User: Which surface does this minibinder cover on its target, the Shewanella glycine cleavage system transcriptional repressor?

Target: MNKMFVTTVTGIVTPGVVKAMANLTREAGGEWLSSKVIKMDAWFAALMKVAIAGDKVASLQADFVQQFPELVFSFSDMAEVLSEHTRSLRFNVDCSDRPGLTREIVDILSNLDLEVEQMECNRVHVSTLGQTVFSAKLAVSVPDEISGDSIIELLENVSQDARVSLT

Starting binder: GDREVEEIIEFMREIRRVMYPGANISMGAFLIEMLVERYAGRLSERLRRRVLRRLRRIRERSREMSREEIARALMDILEELRRAVEQ

The predicted pose of the binder on its target:
Amino acid sequence: MNKMFVTTVTGIVTPGVVKAMANLTREAGGEWLSSKVIKMDAWFAALMKVAIAGDKVASLQADFVQQFPELVFSFSDMAEVLSEHTRSLRFNVDCSDRPGLTREIVDILSNLDLEVEQMECNRVHVSTLGQTVFSAKLAVSVPDEISGDSIIELLENVSQDARVSLT
Amino acid sequence: GDREVEEIIEFMREIRRVMYPGANISMGAFLIEMLVERYAGRLSERLRRRVLRRLRRIRERSREMSREEIARALMDILEELRRAVEQ
Repeated sequence: MNKMFVTTVTGIVTPGVVKAMANLTREAGGEWLSSKVIKMDAWFAALMKVAIAGDKVASLQADFVQQFPELVFSFSDMAEVLSEHTRSLRFNVDCSDRPGLTREIVDILSNLDLEVEQMECNRVHVSTLGQTVFSAKLAVSVPDEISGDSIIELLENVSQDARVSLT
Repeated sequence: GDREVEEIIEFMREIRRVMYPGANISMGAFLIEMLVERYAGRLSERLRRRVLRRLRRIRERSREMSREEIARALMDILEELRRAVEQ
């Protein structure tokens, strides 16, 4: 029976390291269901969702550590993913900056029991305006019975000037 | 006056900078909206309403548009505003 676990990895990026990790997974009989890779200067961080036969989980994890000794791995136990009828929706939220925006956006989604896959917040000072603008890019796992438009309406309530779009 | 025209032109330059190289497109749309509202008394009411309507349409259709299509539509709006201000 196949199990699923999430791997986090950090370290100094080398050419082909992500490809090498993917090849190791495939050679063990596993599959990358998804991955997110972020680079900052010479450093990278990655999250990888791996499906593999349950009796091969421990050996694959050991192989990751053994073959990439300069990287730091953390392996989660598999969390049960209950909703099989979800899709990923992407939203942009833009508004004038103020304290508490990030927390309030998280609260709105949490009150709907929605899983946030990714959240990137960016603040840009606009000199001609004399103000800072807040922007959030969200990737959210949404059950099929919940419309993206209903989430837009709730997110728009974060501020009077909030503008929300689905991408 | 002339000083307000210069302010609008500089604001539009900054919006273009924020969107380049295409990373802050939705913020660009938000800033265009702020521009036309901030200078509402200095832009024709017809132009302001048309721009706001186009921005709302882009926002509502954003899931059907590529990032490049949205950026191009916003640049077209900025050019229309520039021409109107420089008349």

Expert: Its helices cover the target's strands around Asp94, Val133 and Arg163, plus a helical turn at Ser127 to Leu129. Residues numbered above 87 here are always the target's, and the rest the binder's. Structures and outcomes alike come from computation, not from an assay. Each round is compared with the parent sequence, the best design so far.

User: Estimate whether Ser62Met improves, impairs or maintains binding.

Expert: It likely maintains predicted binding. This helix 3 residue trades a hydrogen bond to the target's Leu166 backbone for packing against Ser165 and Thr167, apparently an even exchange. The parent sequence stays, since only improvements carry forward.

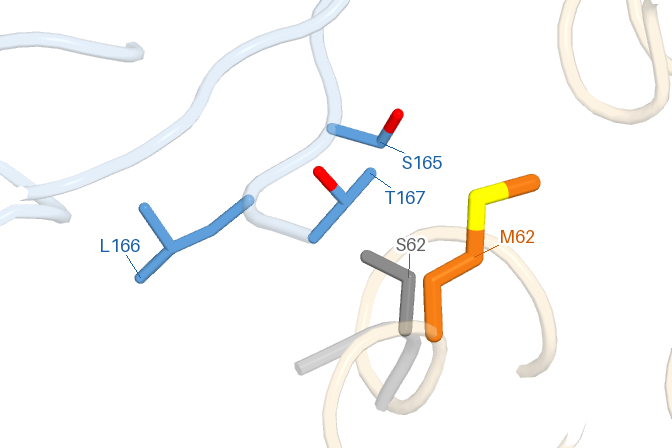
Ser62Met, with the old side chain gray, the new one orange, and target Ser165, Leu166 and Thr167 blue. The close-ups each come from a single predicted structure, whose polar contacts are dashed; the text follows the consensus of the predictions, so the two can differ.

User: Can you tell me whether Ala23Leu damages the interface?

Expert: No, binding is predicted to hold. Either side chain in this binder loop only grazes target Lys137, though neighbouring Asn24 gains a hydrogen bond to Ser135.

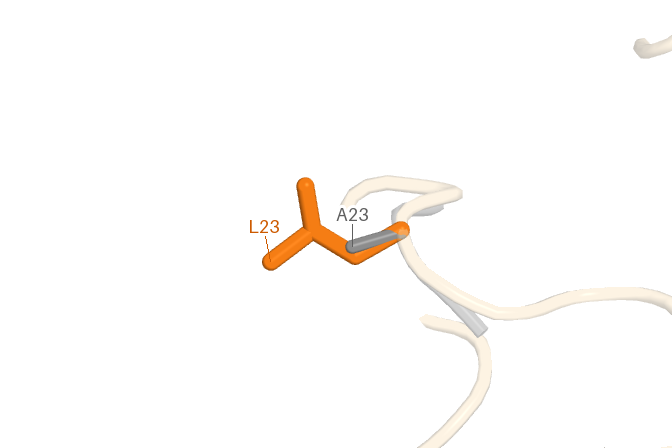
Ala23Leu, with no target residue near enough to draw.

User: Is binding diminished with Ser26Lys, Phe30Gln and Arg63Tyr?

Expert: Yes, predicted binding is greatly diminished. In the parent sequence, Ser26 hydrogen-bonds to target Asp94, Phe30 lies against Cys95, Val133 and Arg163, and Arg63 pairs with Asp149. The variant cannot be placed reliably, so its contacts cannot identify a culprit.

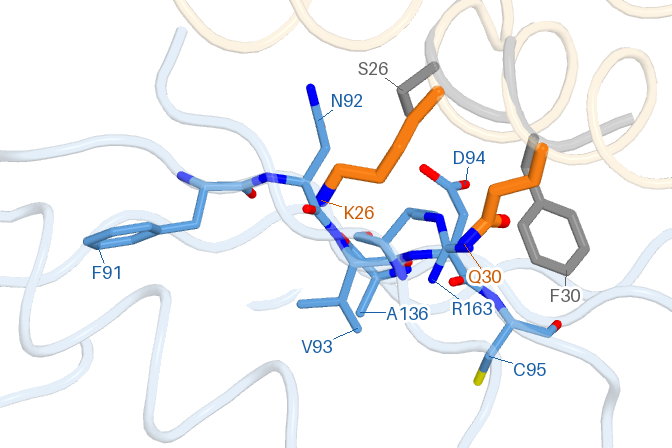
Phe30Gln and Ser26Lys laid onto the earlier pose, near target Asn92, Asp94, Cys95 and Arg163.

User: Does the Glu14Leu, Phe30Met and Glu33Thr variant lose affinity?

Expert: Yes, a large loss is predicted, with no dependable pose. It gives up Glu14's hydrogen bonds to the target's helical turn, Phe30's ring and Glu33's salt bridge to Arg163. Any of these could matter.

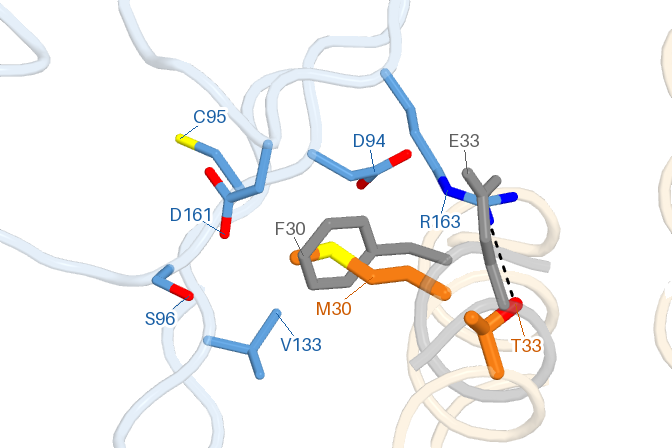
Phe30Met and Glu33Thr near target Asp94, Val133 and Arg163.

User: Does Glu10Met improve, impair or maintain binding?

Expert: It is expected to maintain it. Both side chains reach from helix 1 to rest on target Thr128, suggesting that the charge is dispensable.

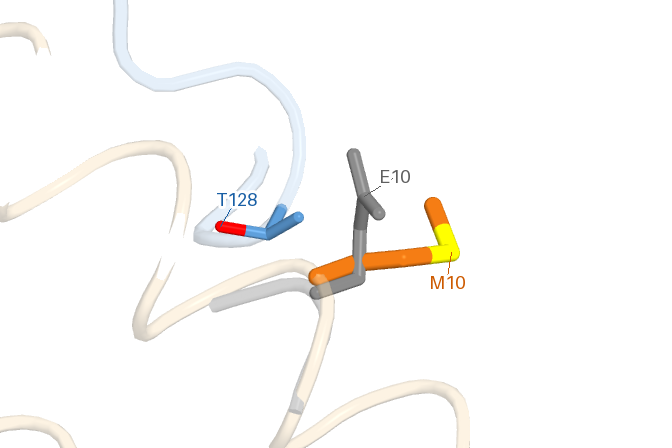
Glu10Met beside target Thr128.

User: Would Arg38Glu damage the interface?

Expert: No, modelled binding holds. Glutamate in helix 2 settles against target Leu129, which arginine only brushes. Binder Phe11 replaces Leu31 against Val126 and Glu10 leaves Thr128, apparently a reshuffle without net benefit.

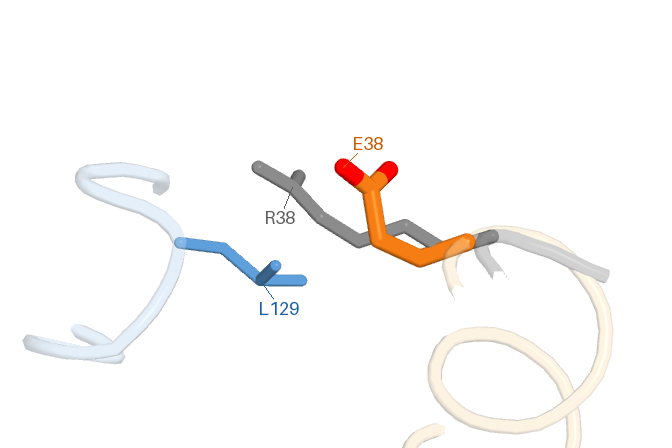
Arg38Glu beside target Leu129.

User: Is binding diminished with Glu14Tyr, Arg38Lys and Arg59Trp?

Expert: Yes, sharply in the prediction, and the pose is uncertain. Position 38 has already tolerated a charge reversal, so the likelier causes are losing Glu14's hydrogen bonds or putting a bulky ring where Arg59 meets target Arg163 to Ser165.

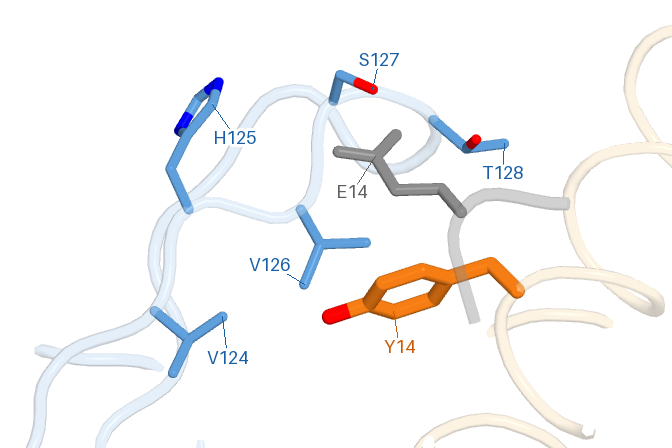
Glu14Tyr near target Val126, Ser127 and Thr128.

User: Does the Phe30Trp, Met34Phe and Ser62Arg variant lose affinity?

Expert: Yes, computed affinity falls. Trp30 adds hydrogen bonds to the target backbone at Asp94 and Asp161, Phe34 keeps the Leu129 contact, and Arg62 swaps serine's hydrogen bond for packing along Ser165 to Thr167. These contacts do not readily explain the decline.

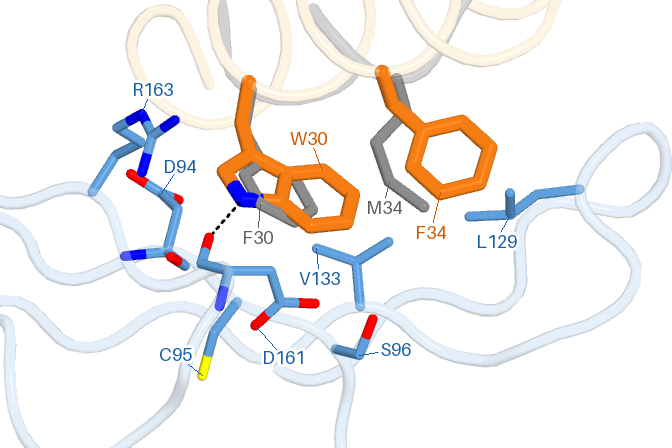
Phe30Trp and Met34Phe near target Asp94, Leu129 and Asp161.

User: Estimate how Phe30Tyr, Arg59Gln and Ser62Gly affect binding.

Expert: They are predicted to maintain it. Tyr30 keeps the ring's packing and hydrogen-bonds to target Ser96 and Asp161. Gln59 removes a positive charge near Arg163 and bonds to the Val164 backbone, while Gly62 loses the Leu166 bond. Gains and losses may cancel.

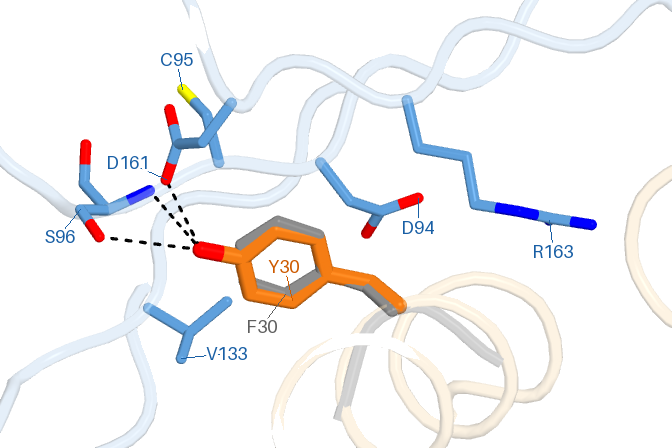
Phe30Tyr near target Ser96, Val133 and Asp161.

User: Can you tell me whether Arg63Gly damages the interface?

Expert: No, binding is expected to hold. The salt bridge to target Asp149 and the packing against Leu166 disappear, so both seem dispensable. The backbone hydrogen bond to Leu166 needs no side chain and survives.

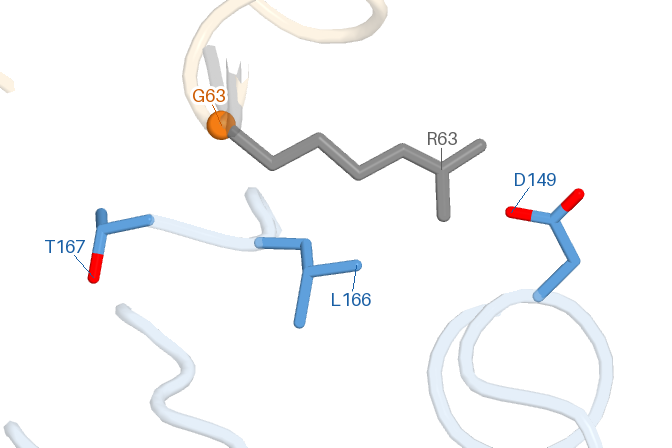
Arg63Gly near target Asp149, Leu166 and Thr167.

User: Is binding diminished with Phe30Trp alone?

Expert: No, predicted binding is enhanced, and this becomes the parent sequence. The larger ring in helix 2 keeps phenylalanine's contacts and also reaches target Ser96 and Leu129, though binder Met34 leaves Leu129. Trp30 hydrogen-bonds to the Asp94 and Asp161 backbones too. A broad ring with a hydrogen-bond donor plausibly suits this partly polar patch, and the earlier decline points to Met34Phe, Ser62Arg or both.

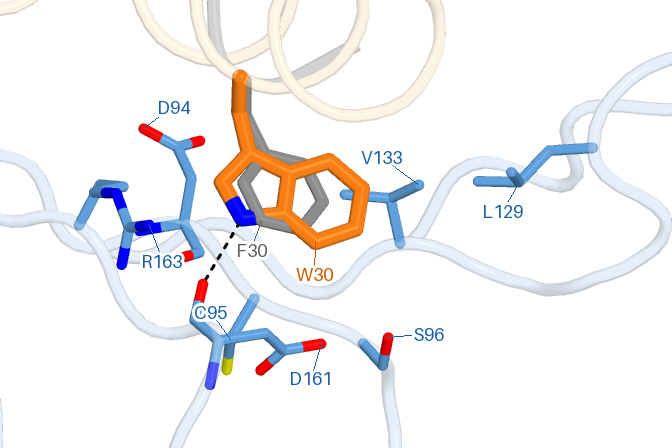
Phe30Trp near target Asp94, Ser96, Leu129 and Asp161.

User: Does adding Phe11Leu, Ser62Met and Arg63Ala cost affinity?

Expert: No, modelled affinity is preserved. Leu11 still covers target Thr128 and Leu129, Met62 again trades a hydrogen bond for packing, and Ala63 keeps the backbone link to Leu166. Trp30 loses its Asp94 hydrogen bond and Leu129 contact without evident net cost.

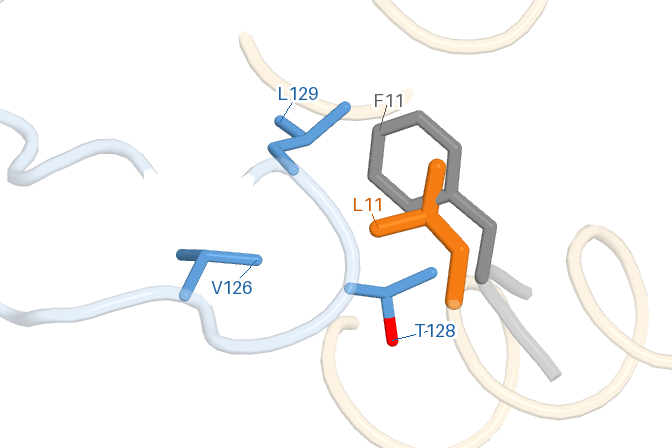
Phe11Leu near target Val126, Thr128 and Leu129.

User: Do Phe11Leu, Ala23Gly and Leu31Ile improve, impair or maintain binding?

Expert: They are predicted to improve it, and all three join the parent sequence. Leu11 keeps phenylalanine's contacts, while Ile31 touches target Val133 as well as Val126. Gly23 makes no lasting contact, but binder Asn24 shifts its hydrogen bonding from Asn122 to Ser135, and Met34 regains Leu129. A closer hydrophobic fit or a more flexible loop may help, though no substitution is isolated.

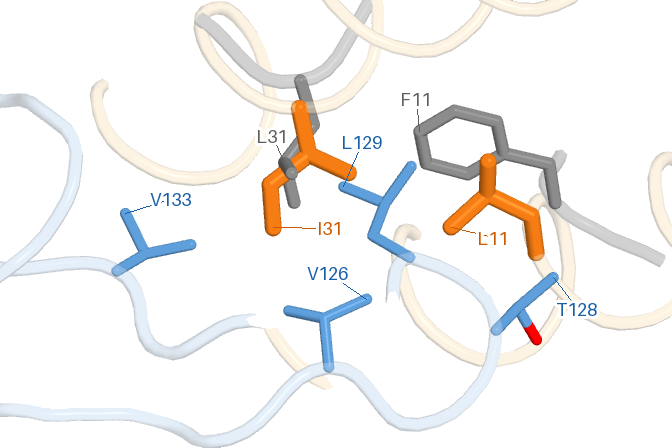
Phe11Leu and Leu31Ile near target Val126, Leu129 and Val133.

User: Would Glu33Tyr, Arg38Ala and Arg63Ile damage the interface?

Expert: Yes, predicted binding suffers severely. Tyr33 still touches target Arg163 but cannot form the salt bridge. Ala38 drops the packing and hydrogen bond that Arg38 now makes with Leu129, and Ile63 loses the backbone bond to Leu166. These losses may add up, despite a new salt bridge from binder Arg59 to Glu156.

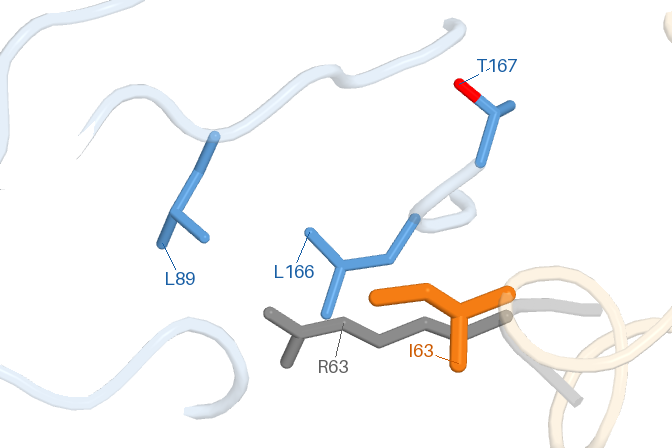
Arg63Ile near target Leu89, Leu166 and Thr167.

User: Is binding diminished with Met27Ala, Ser62Met and Gln87Ser?

Expert: No, it is computed to be undiminished. Ala27 gives up packing against target Val124 and Val133 and a backbone bond to Asp94, but binder Val18 now meets Val124, perhaps compensating. Met62 trades the Leu166 bond for Thr167 packing, and position 87 stays off the interface.

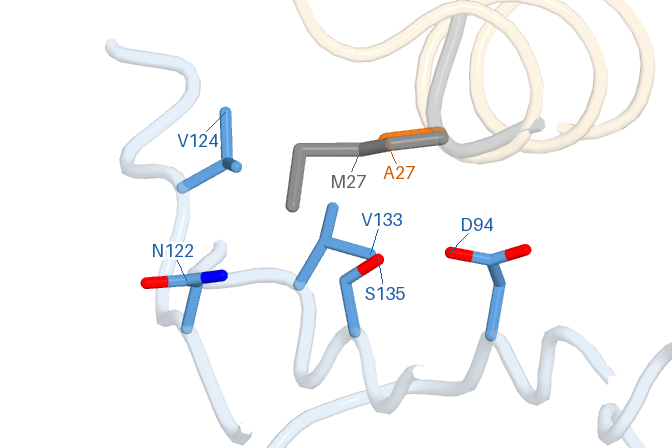
Met27Ala near target Asp94, Val124 and Val133.

User: Does the Glu14Gln, Glu33Tyr and Arg59Tyr variant lose affinity?

Expert: Yes, predicted affinity drops steeply. Gln14 loses the hydrogen bonds to target Ser127 and Thr128, suggesting that this turn prefers a carboxylate to a similarly sized amide. Tyr33 again forfeits the Arg163 salt bridge, and Tyr59's new bond to Asp94 apparently cannot compensate.

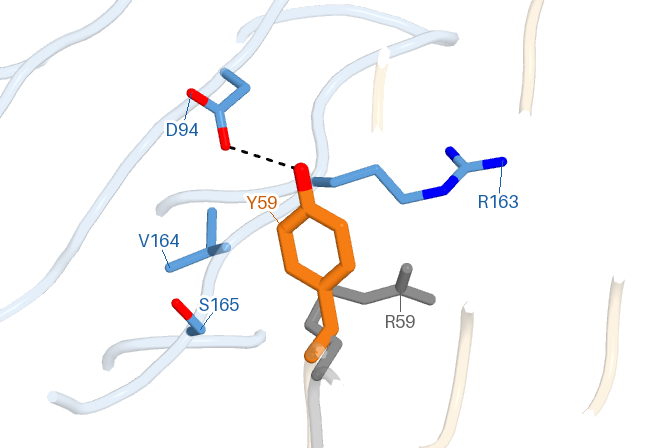
Arg59Tyr near target Asp94, Arg163 and Ser165.

User: Estimate how Ser62Met alone affects binding in this parent sequence.

Expert: It is expected to maintain it, so Ser62 stays. Methionine exchanges the bond to target Leu166 for contact with Thr167. Binder Met27 loses its Asp94 bond and Ile31 its Val126 contact, with little apparent effect.

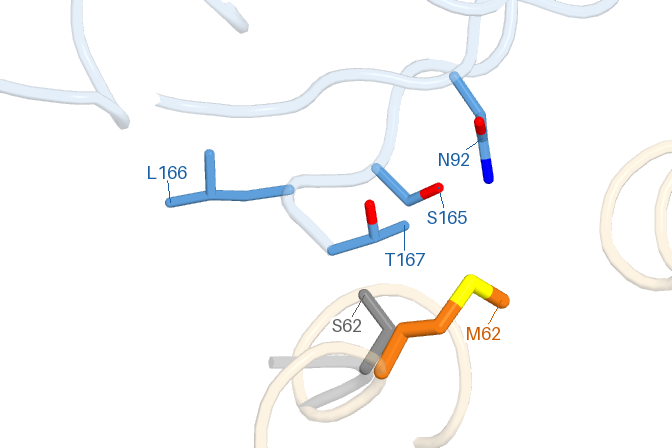
Ser62Met near target Ser165, Leu166 and Thr167.

User: Which design comes out best?

Expert: The one carrying Phe11Leu, Ala23Gly, Phe30Trp and Leu31Ile, which is predicted to bind better than the start: GDREVEEIIELMREIRRVMYPGGNISMGAWIIEMLVERYAGRLSERLRRRVLRRLRRIRERSREMSREEIARALMDILEELRRAVEQ

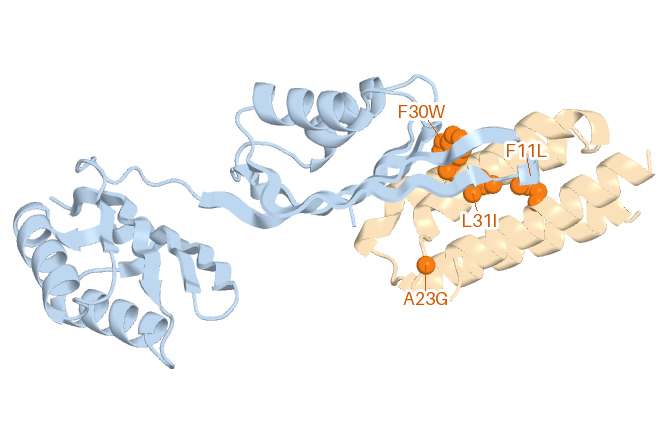
The final complex, with the target pale blue, the binder pale orange and the changed side chains as orange spheres.

User: What does this target want from a binder?

Expert: The predictions favor an aromatic at binder position 30, preferably tryptophan, which both packs and hydrogen-bonds around target Asp94 and Asp161. They favor Glu14 at the helical turn and Glu33 opposite Arg163: every variant replacing either fares far worse, though always alongside other substitutions. Hydrophobic Leu11, Ile31 and Met34 suit the patch of Val126, Leu129 and Val133, and the backbone bond from position 63 to Leu166 seems worth keeping.

Binder positions 10, 23, 27 and 62 accept some quite different side chains. The predictions discourage removing the glutamates at 14 and 33, losing the ring at 30, or pairing Phe34 with Arg62, and they cast doubt on lysine at 26 and aromatics at 59, although all these warnings rest on combined substitutions.